# Replacements in a minibinder against Immunity protein 30

The target was Immunity protein 30 from Bacillus.

Target sequence: MLIDCVKEVISERVSIDPEDCFRIEHCWNKLTNLLSEDTQKTIEVLKELDEEQVLYVSEVFEDIAYNLQSQDYINELEKLEKKFPNLNLASFVETAKDFMN

Starting binder sequence: MRVLYEAMKSDLPEEEIVRMIREEFGDDREALARAFRIAARAFERQVLIVRRARLQKFFRALAVVLREVGGGRDREIIEALERYAGLQ

Here is the predicted structure of the unmutated complex.
């Protein structure tokens, strides 16, 4: 299931030493690839993530936005911003919007 | 903002980034200024050293193009770009 694959990559990302830039970027590429295939499946996954998982996926919100070019995806990001106000997602959501055509 | 995305995600030579900026924006000074604003936001948010370095290269390339098209009218914007690029 896509949600299981995504959760596994997030767990990997969480465990990486912050100074290990190349391994972090590799995880970002994996997350981006998984979540850039199908807008509706991506939205379904995002709705099922908990607060910590959303925090780490927010690191690639812009990459997914660039690949999907979907207003529906952007609308879901705005819902996540309201759902988890303590994460301060506004900057990440605005950056994702900047990469829409 | 195709050039910004590509420059941030790949280690491109500065000369290639300059060429890509010319192709995407030409002499549209307002588009170049908007590209600066967007890149600055991305830079302030970026935590990875390698991606910050790639964005610094983008700022240098953008300054090159803006000098070519602006004829000196955009000195303040160019100075800001150079501060972001670390060329002070």
């Amino acid at each position: 299931m896509l949600i299981d694959c995504v959760k596994e990559v997030i767990s990997e990302r969480v465990s990486i030493d912050p100074e290990d830039c190349f391994r972090i970027e590799h995880c970002w590429n994996k997350l981006t690839n998984l979540l850039s295939e199908d807008t509706q499946k991506t939205i379904e996954v995002l709705k099922e993530l908990d607060e910590e998982q959303v925090l780490y996926v927010s690191e690639v919100f812009e990459d997914i936005a660039y690949n999907l070019q979907s207003q529906d995806y952007i609308n879901e990001l705005e819902k996540l911003e309201k759902k988890f106000p303590n994460l301060n997602l506004a900057s990440f959501v605005e950056t994702a919007k900047d990469f829409m055509n | 903002m195709r050039v910004l995305y590509e420059a941030m995600k790949s280690d491109l030579p500065e000369e290639e980034i300059v060429r890509m900026i010319r192709e995407e924006f030409g002499d549209d000074r307002e588009a170049l200024a908007r590209a600066f604003r967007i890149a600055a936001r991305a830079f302030e948010r970026q935590v990875l050293i390698v991606r910050r370095a790639r964005l610094q290269k983008f700022f240098r390339a953008l300054a090159v193009v803006l000098r070519e098209v602006g004829g000196g009218r955009d000195r303040e914007i160019i100075e800001a770009l150079e501060r972001y690029a670390g060329l002070q």

All structures and all gains, losses and neutral effects reported here were computed rather than measured.

## M1I+K9E

The starting design, which served as the first parent sequence, had no reliable placement on the target, so the contacts of its N-terminal M1 and helix 1 K9 were unknown. Predicted binding deteriorated after M1I+K9E. The variant could not be placed either, leaving the loss unexplained, and it was discarded.

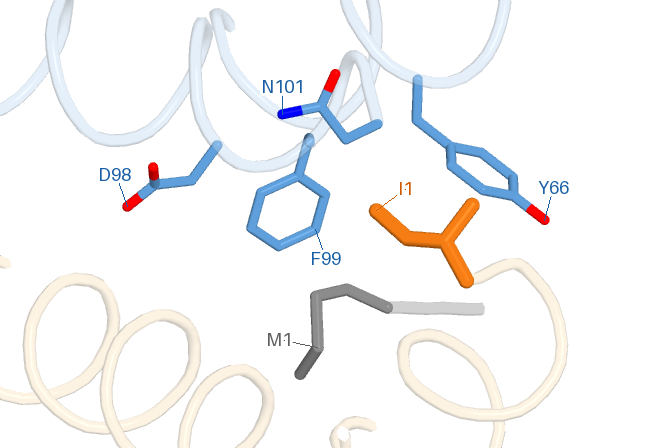
M1I near target Y66, D98, F99 and N101, with the old side chain gray, the new one orange and target residues blue. The close-ups each come from a single predicted structure, whose polar contacts are dashed; the discussion ignores those that don't recur across predictions.

## I38Y+R41H

Binder I38 and R41, both in helix 3, had no assignable partners. When I38Y+R41H was modeled, the complex was destabilized. The replacements added aromatic bulk and removed a dependable positive charge, but the docking remained too uncertain to link either change to the result. Neither was kept.

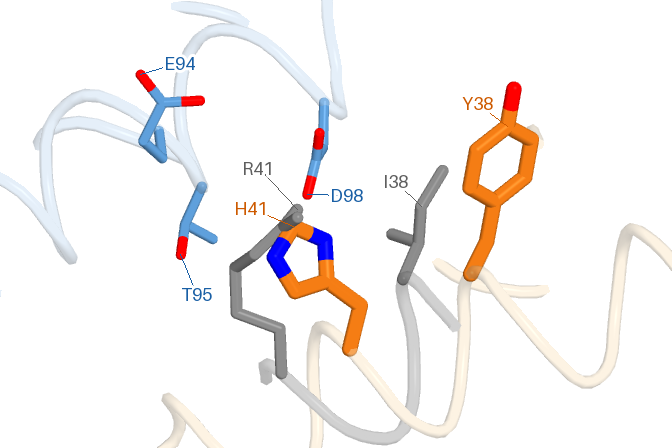
I38Y and R41H beside target E94, T95 and D98.

## I38L+R51I

This variant exchanged I38 for its isomer and made R51 in helix 4 hydrophobic; what either residue had touched was unknown. The prediction for I38L+R51I was a loss of binding. No trustworthy complex emerged to explain it, and the parent sequence stood.

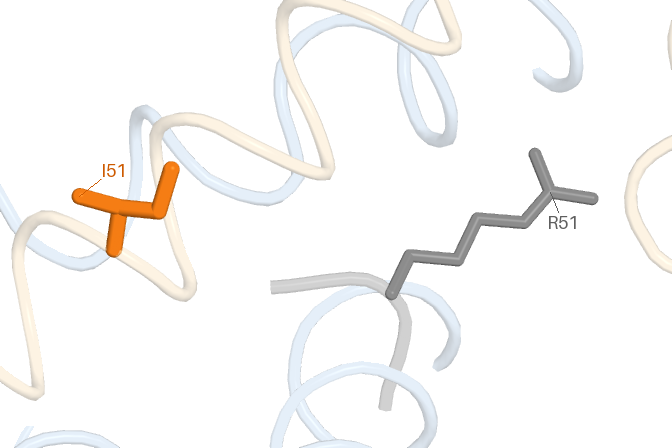
R51I, with the old binder overlaid on the new pose and no target residue near enough to draw.

## R2A+K9Q

R2A+K9Q removed two positive charges from helix 1, neither with an established partner. Predicted affinity was lower than that of the parent sequence, which was retained. Losing positive charge may be unfavorable against this acidic target, but the placement was still too doubtful to confirm that.

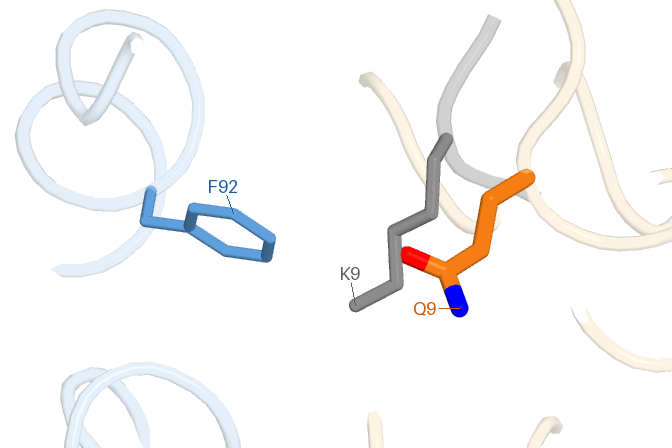
K9Q near target F92, with the old binder overlaid on the new pose.

## I38V+I49H

Binder I38 in helix 3 and I49 in helix 4 had no defined contacts. The I38V+I49H change did not appreciably alter predicted affinity. The variant could be placed on the target, with V38 against target D98 and H49 making no persistent contact, but it was not carried forward.

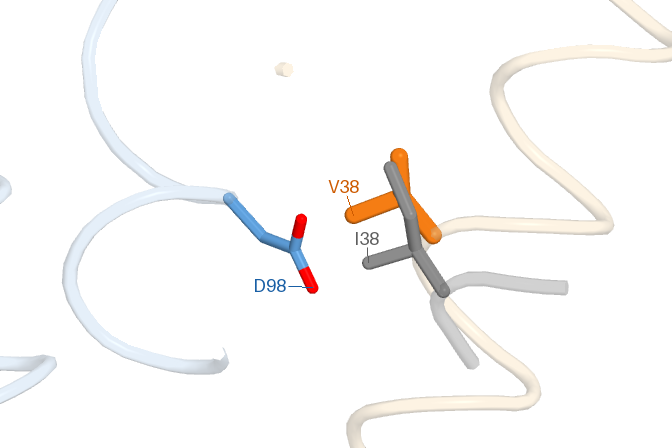
I38V beside target D98.

## A42I+V50R

A42 in helix 3 and V50 in helix 4 were small side chains without known partners. Predicted binding improved after A42I+V50R, and this variant became the parent sequence. I42 rested against target T95 and F99, and R50 against target F22. Isoleucine plausibly covered nonpolar surface beyond the reach of alanine, while arginine added length and positive charge, but their contributions were not separated.

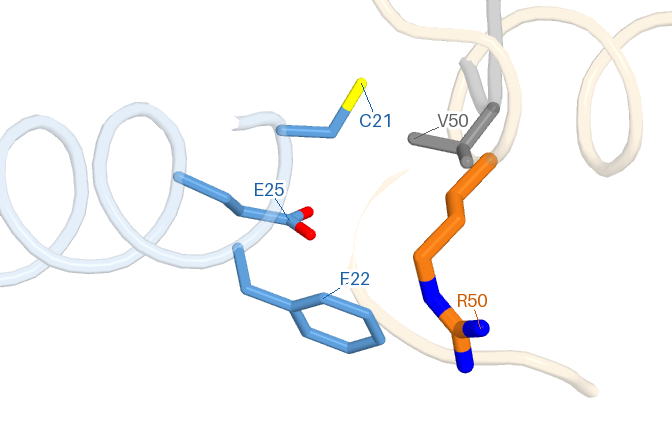
V50R with target C21, F22 and E25.

## L4Y+I49E

In the new parent sequence, L4 in helix 1 lay against target F99, and I49 in helix 4 grazed target C21. Modeling L4Y+I49E destabilized the complex, and the variant was dropped. The binder no longer had a reliable placement. Tyrosine may have crowded target F99, or glutamate may have been repelled by the acidic surface.

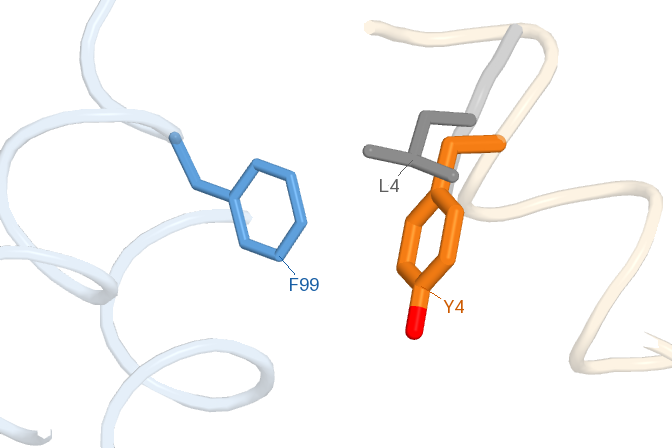
L4Y beside target F99.

## E6W+I38Y

E6 in helix 1 only brushed target Y66, while I38 in helix 3 packed against target D98. The computed result for E6W+I38Y was a loss of binding. W6 found no lasting partner, whereas Y38 contacted target D98 and hydrogen-bonded to its backbone. The binder shifted: its R51 gained polar contacts with target E59, E62 and D63, but its M1 and L4 left target F99 and its R2 left target Y66. The lost packing probably outweighed the new bonds, and neither replacement was kept.

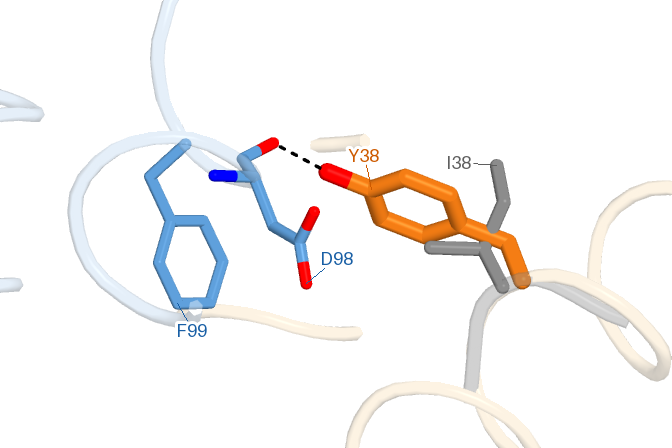
I38Y near target D98 and F99, with the old binder superimposed on the new pose.

## R41K+L48S

R41 in helix 3 formed salt bridges with target E94 and D98 and a hydrogen bond with T95. L48, in the loop before helix 4, touched target C21, I24 and W28. Variant R41K+L48S had a predicted affinity similar to that of the parent sequence and was not adopted. K41 kept both salt bridges, and S48 touched target W28 and hydrogen-bonded to E25. New contacts from binder V47, I49 and R50 may have offset the loss of leucine's packing.

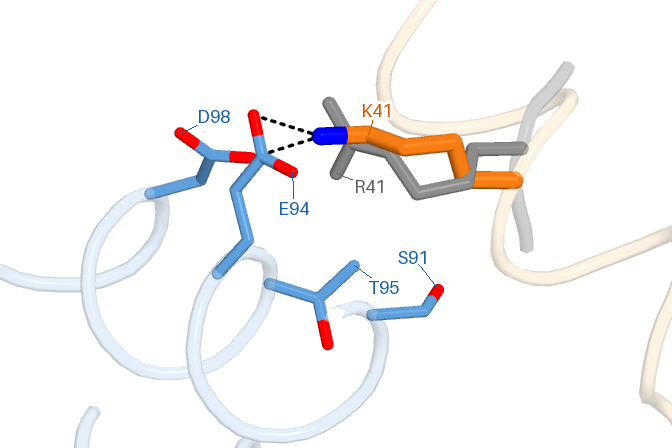
R41K among target S91, E94, T95 and D98.

## L48P+R50E

Loop residue L48 covered target C21, I24 and W28, and R50 in helix 4 leaned on target F22. The L48P+R50E change sharply decreased predicted affinity and was rejected. No credible binding pose remained. Proline may have distorted the loop, and the reversed charge at position 50 may have been repelled by target E25.

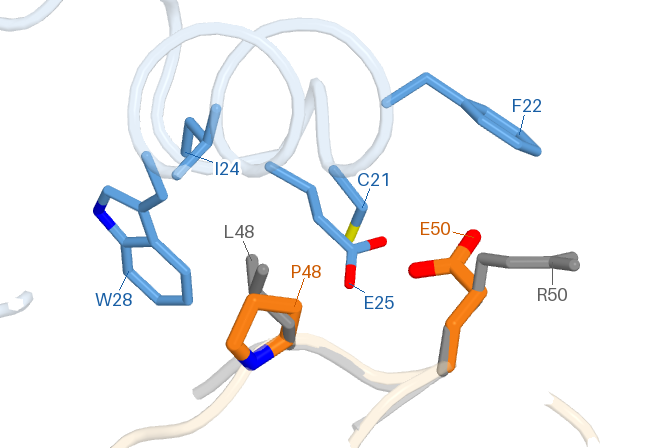
L48P and R50E near target C21, F22, I24, E25 and W28, with the variant overlaid on the earlier design's pose.

## L48H+R54Y

Here L48, on the same hydrophobic patch, was replaced together with R54 in helix 4, a salt-bridge partner of target E25. Predicted binding remained comparable after L48H+R54Y, so the parent sequence stood. H48 touched target C21 and W28, Y54 had no stable partner, and binder R51 also lost its bridge to target E25. Compensation may have come from helix 1, where Y5 gained a hydrogen bond to target D63 and M8 reached target F99.

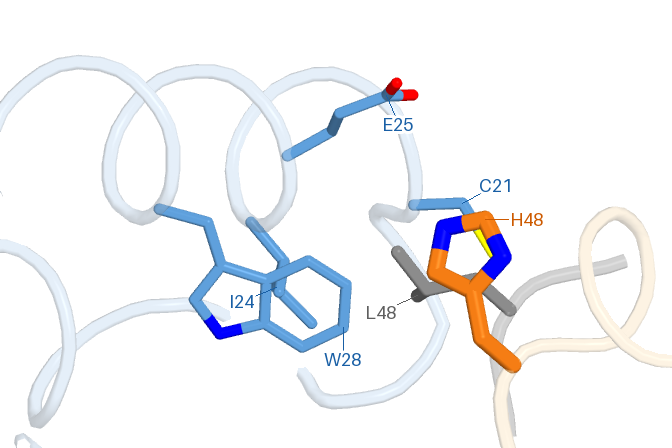
L48H with target C21, I24, E25 and W28.

## L48V+R54Y

The packing of L48 and the salt bridge of R54 were again at issue, this time with valine in the loop. When L48V+R54Y was modeled, the stability of the complex was essentially unaffected, and the variant was set aside. V48 retained target C21 and W28 but not I24, and Y54 again found no consistent contact. Binder R50 formed a salt bridge with target E25, suggesting that a neighboring arginine could stand in for R54.

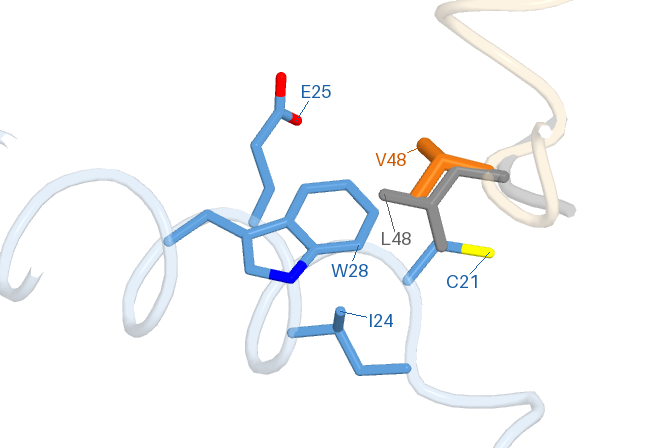
L48V with target C21, I24, E25 and W28.

## I38T+R41K

In helix 3, I38 lay against target D98, while R41 paired with target E94 and D98 and hydrogen-bonded to T95. The prediction for I38T+R41K was a gain in binding, and both replacements entered the parent sequence. T38 kept the contact with target D98 and added a hydrogen bond, and K41 preserved both salt bridges. Binder R45 gained a hydrogen bond to target S91, although binder R34 lost its bridge to target D98. A small hydroxyl side chain probably suited that carboxylate better than isoleucine did, but neither replacement was tested alone.

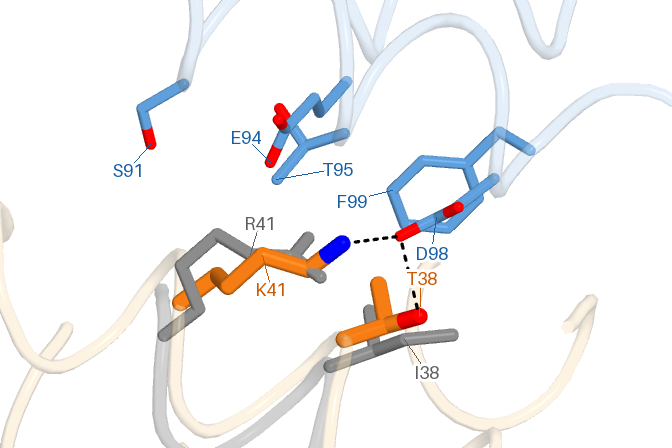
I38T and R41K with target S91, E94, T95, D98 and F99.

## K9R+L48Y

K9 in helix 1 hydrogen-bonded to target N29 and formed a salt bridge with D63, and loop residue L48 still touched target C21, I24 and W28. Variant K9R+L48Y had higher predicted affinity and became the parent sequence. R9 kept the partners of lysine. Y48 packed against target I24 and W28 and added hydrogen bonds to R13 and E59, so a ring with a polar tip plausibly served both the patch and its charged rim. Elsewhere, binder Y5 gained a hydrogen bond to target N67 and binder R50 reached target C21, while binder R51 lost its bridge to target E25.

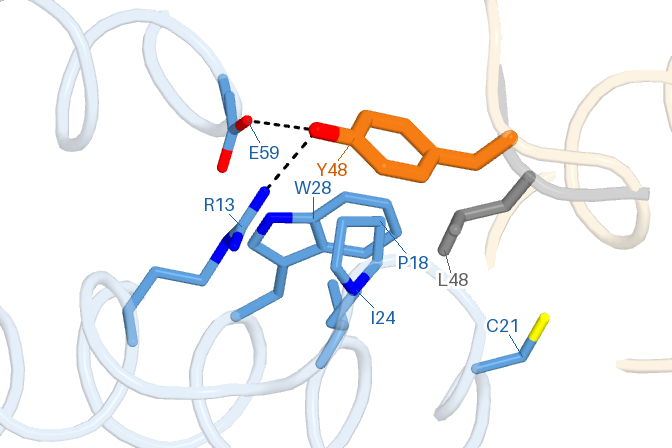
L48Y among target R13, P18, C21, I24, W28 and E59.

## Y48L+L87E

Y48 linked the binder loop to target R13, E59, I24 and W28, whereas L87 near the binder's C terminus had no regular contact. The Y48L+L87E change decreased predicted affinity and was not kept. Leucine resumed its earlier packing without the hydrogen bonds, and binder R51 replaced R50 in pairing with target E25. Because E87 also stayed out of the interface, the result pointed to the value of tyrosine, although the added negative charge could have contributed.

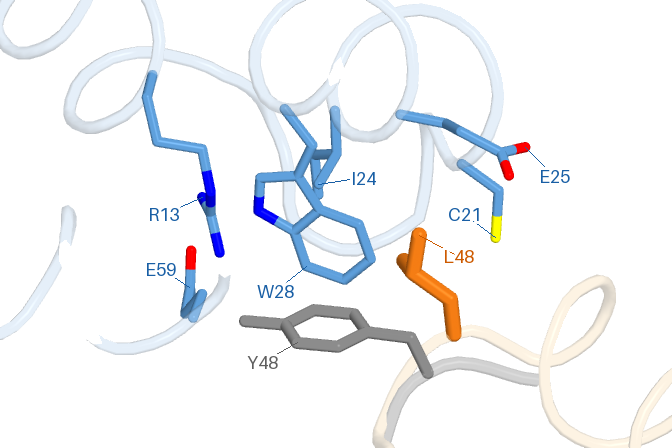
Y48L among target R13, C21, I24, E25, W28 and E59.

## P13S+K41R

P13, in the loop after helix 1, had no lasting target contact, and K41 in helix 3 bridged to target E94 and D98. Predicted binding deteriorated greatly after P13S+K41R, and the parent sequence was retained. R41 kept both bridges, touched target S91 and hydrogen-bonded to T95, while binder R45 lost its hydrogen bonds to those two residues. Arginine may have competed with R45 in this background, although lysine had brought no net gain in R41K+L48S. Removing the proline could also have loosened the binder's fold.

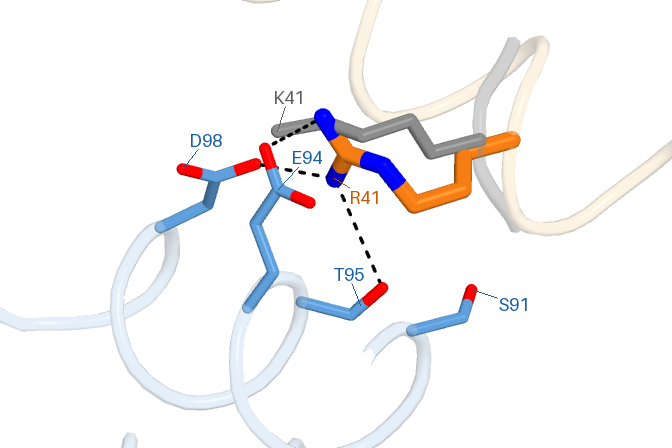
K41R among target S91, E94, T95 and D98.

## M1L+R51F

The N-terminal M1 rested on target F99, and R51 in helix 4 lay against target W28 while forming a salt bridge with D63. When M1L+R51F was modeled, the complex was strongly destabilized, and the variant was discarded. It could not be placed reliably, so its contacts were unknown. Phenylalanine's inability to form the salt bridge was a plausible cause, though a poorer fit of branched leucine on target F99 was also possible.

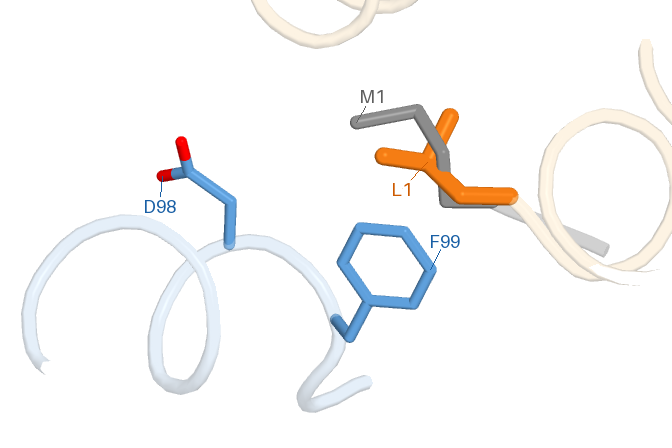
M1L beside target D98 and F99.

## R45K+R54N

R45 in helix 3 formed a salt bridge with target E62, hydrogen-bonded to S91 and T95, and packed against F92. R54 in helix 4 paired with target E25. The prediction for R45K+R54N was a large loss of binding, and neither replacement was adopted. K45 instead touched target E94 and T95 and paired with D98, binder K41 lost its packing on target E94 and T95, and N54 made no persistent contact. Since earlier variants had tolerated losing R54, the likelier cause was that lysine could not reproduce the many contacts of arginine at position 45.

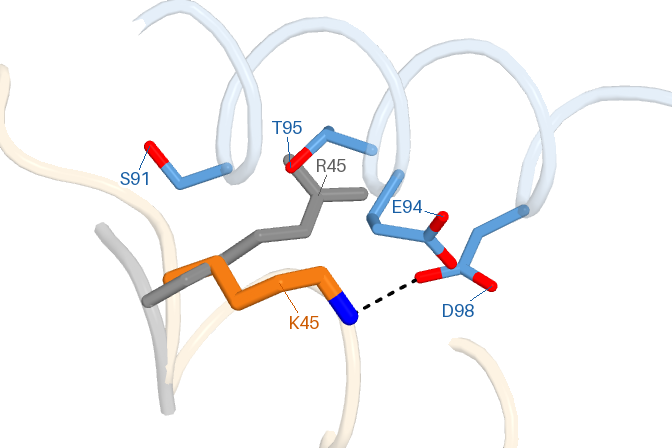
R45K near target S91, E94, T95 and D98, with the old binder overlaid on the new pose.

## The final design and the target's preferences

The best design carried K9R+I38T+R41K+A42I+L48Y+V50R. It was predicted to bind far better than the starting design, and its interface was modeled with confidence.

Final binder sequence: MRVLYEAMRSDLPEEEIVRMIREEFGDDREALARAFRTAAKIFERQVYIRRRARLQKFFRALAVVLREVGGGRDREIIEALERYAGLQ

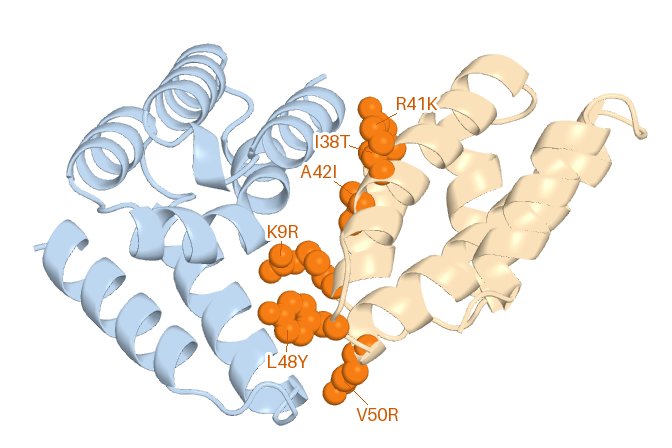
The whole final complex, with the target pale blue, the binder pale orange and side chains that differ from the start as orange spheres.

The predictions favored positive side chains facing the target's acidic residues, combined with packing around target F99 and W28. In helix 3, they favored a small hydrogen-bonding threonine at 38 for target D98, lysine at 41 for target E94 and D98, hydrophobic isoleucine at 42 for target T95 and F99, and arginine at 45 for target E62, S91, F92 and T95. Loop position 48 tolerated serine, histidine and valine, but the best design used tyrosine, which both covered target I24 and W28 and reached R13 and E59.

In helix 4, the favored arginines at 50 and 54 paired with target E25, with 54 appearing replaceable, while arginine at 51 engaged target W28 and D63. At the binder's N-terminal end, M1, L4 and Y5 covered target F99, R2 and Y5 met target Y66, and a basic residue at 9 engaged target N29 and D63.

The predictions disfavored variants with acidic residues at binder positions 9, 49 or 50, tyrosine at 4 or 38, proline at 48, lysine at 45, or a hydrophobic residue at 51. Every variant carried two replacements, so these preferences at single positions remain inferences.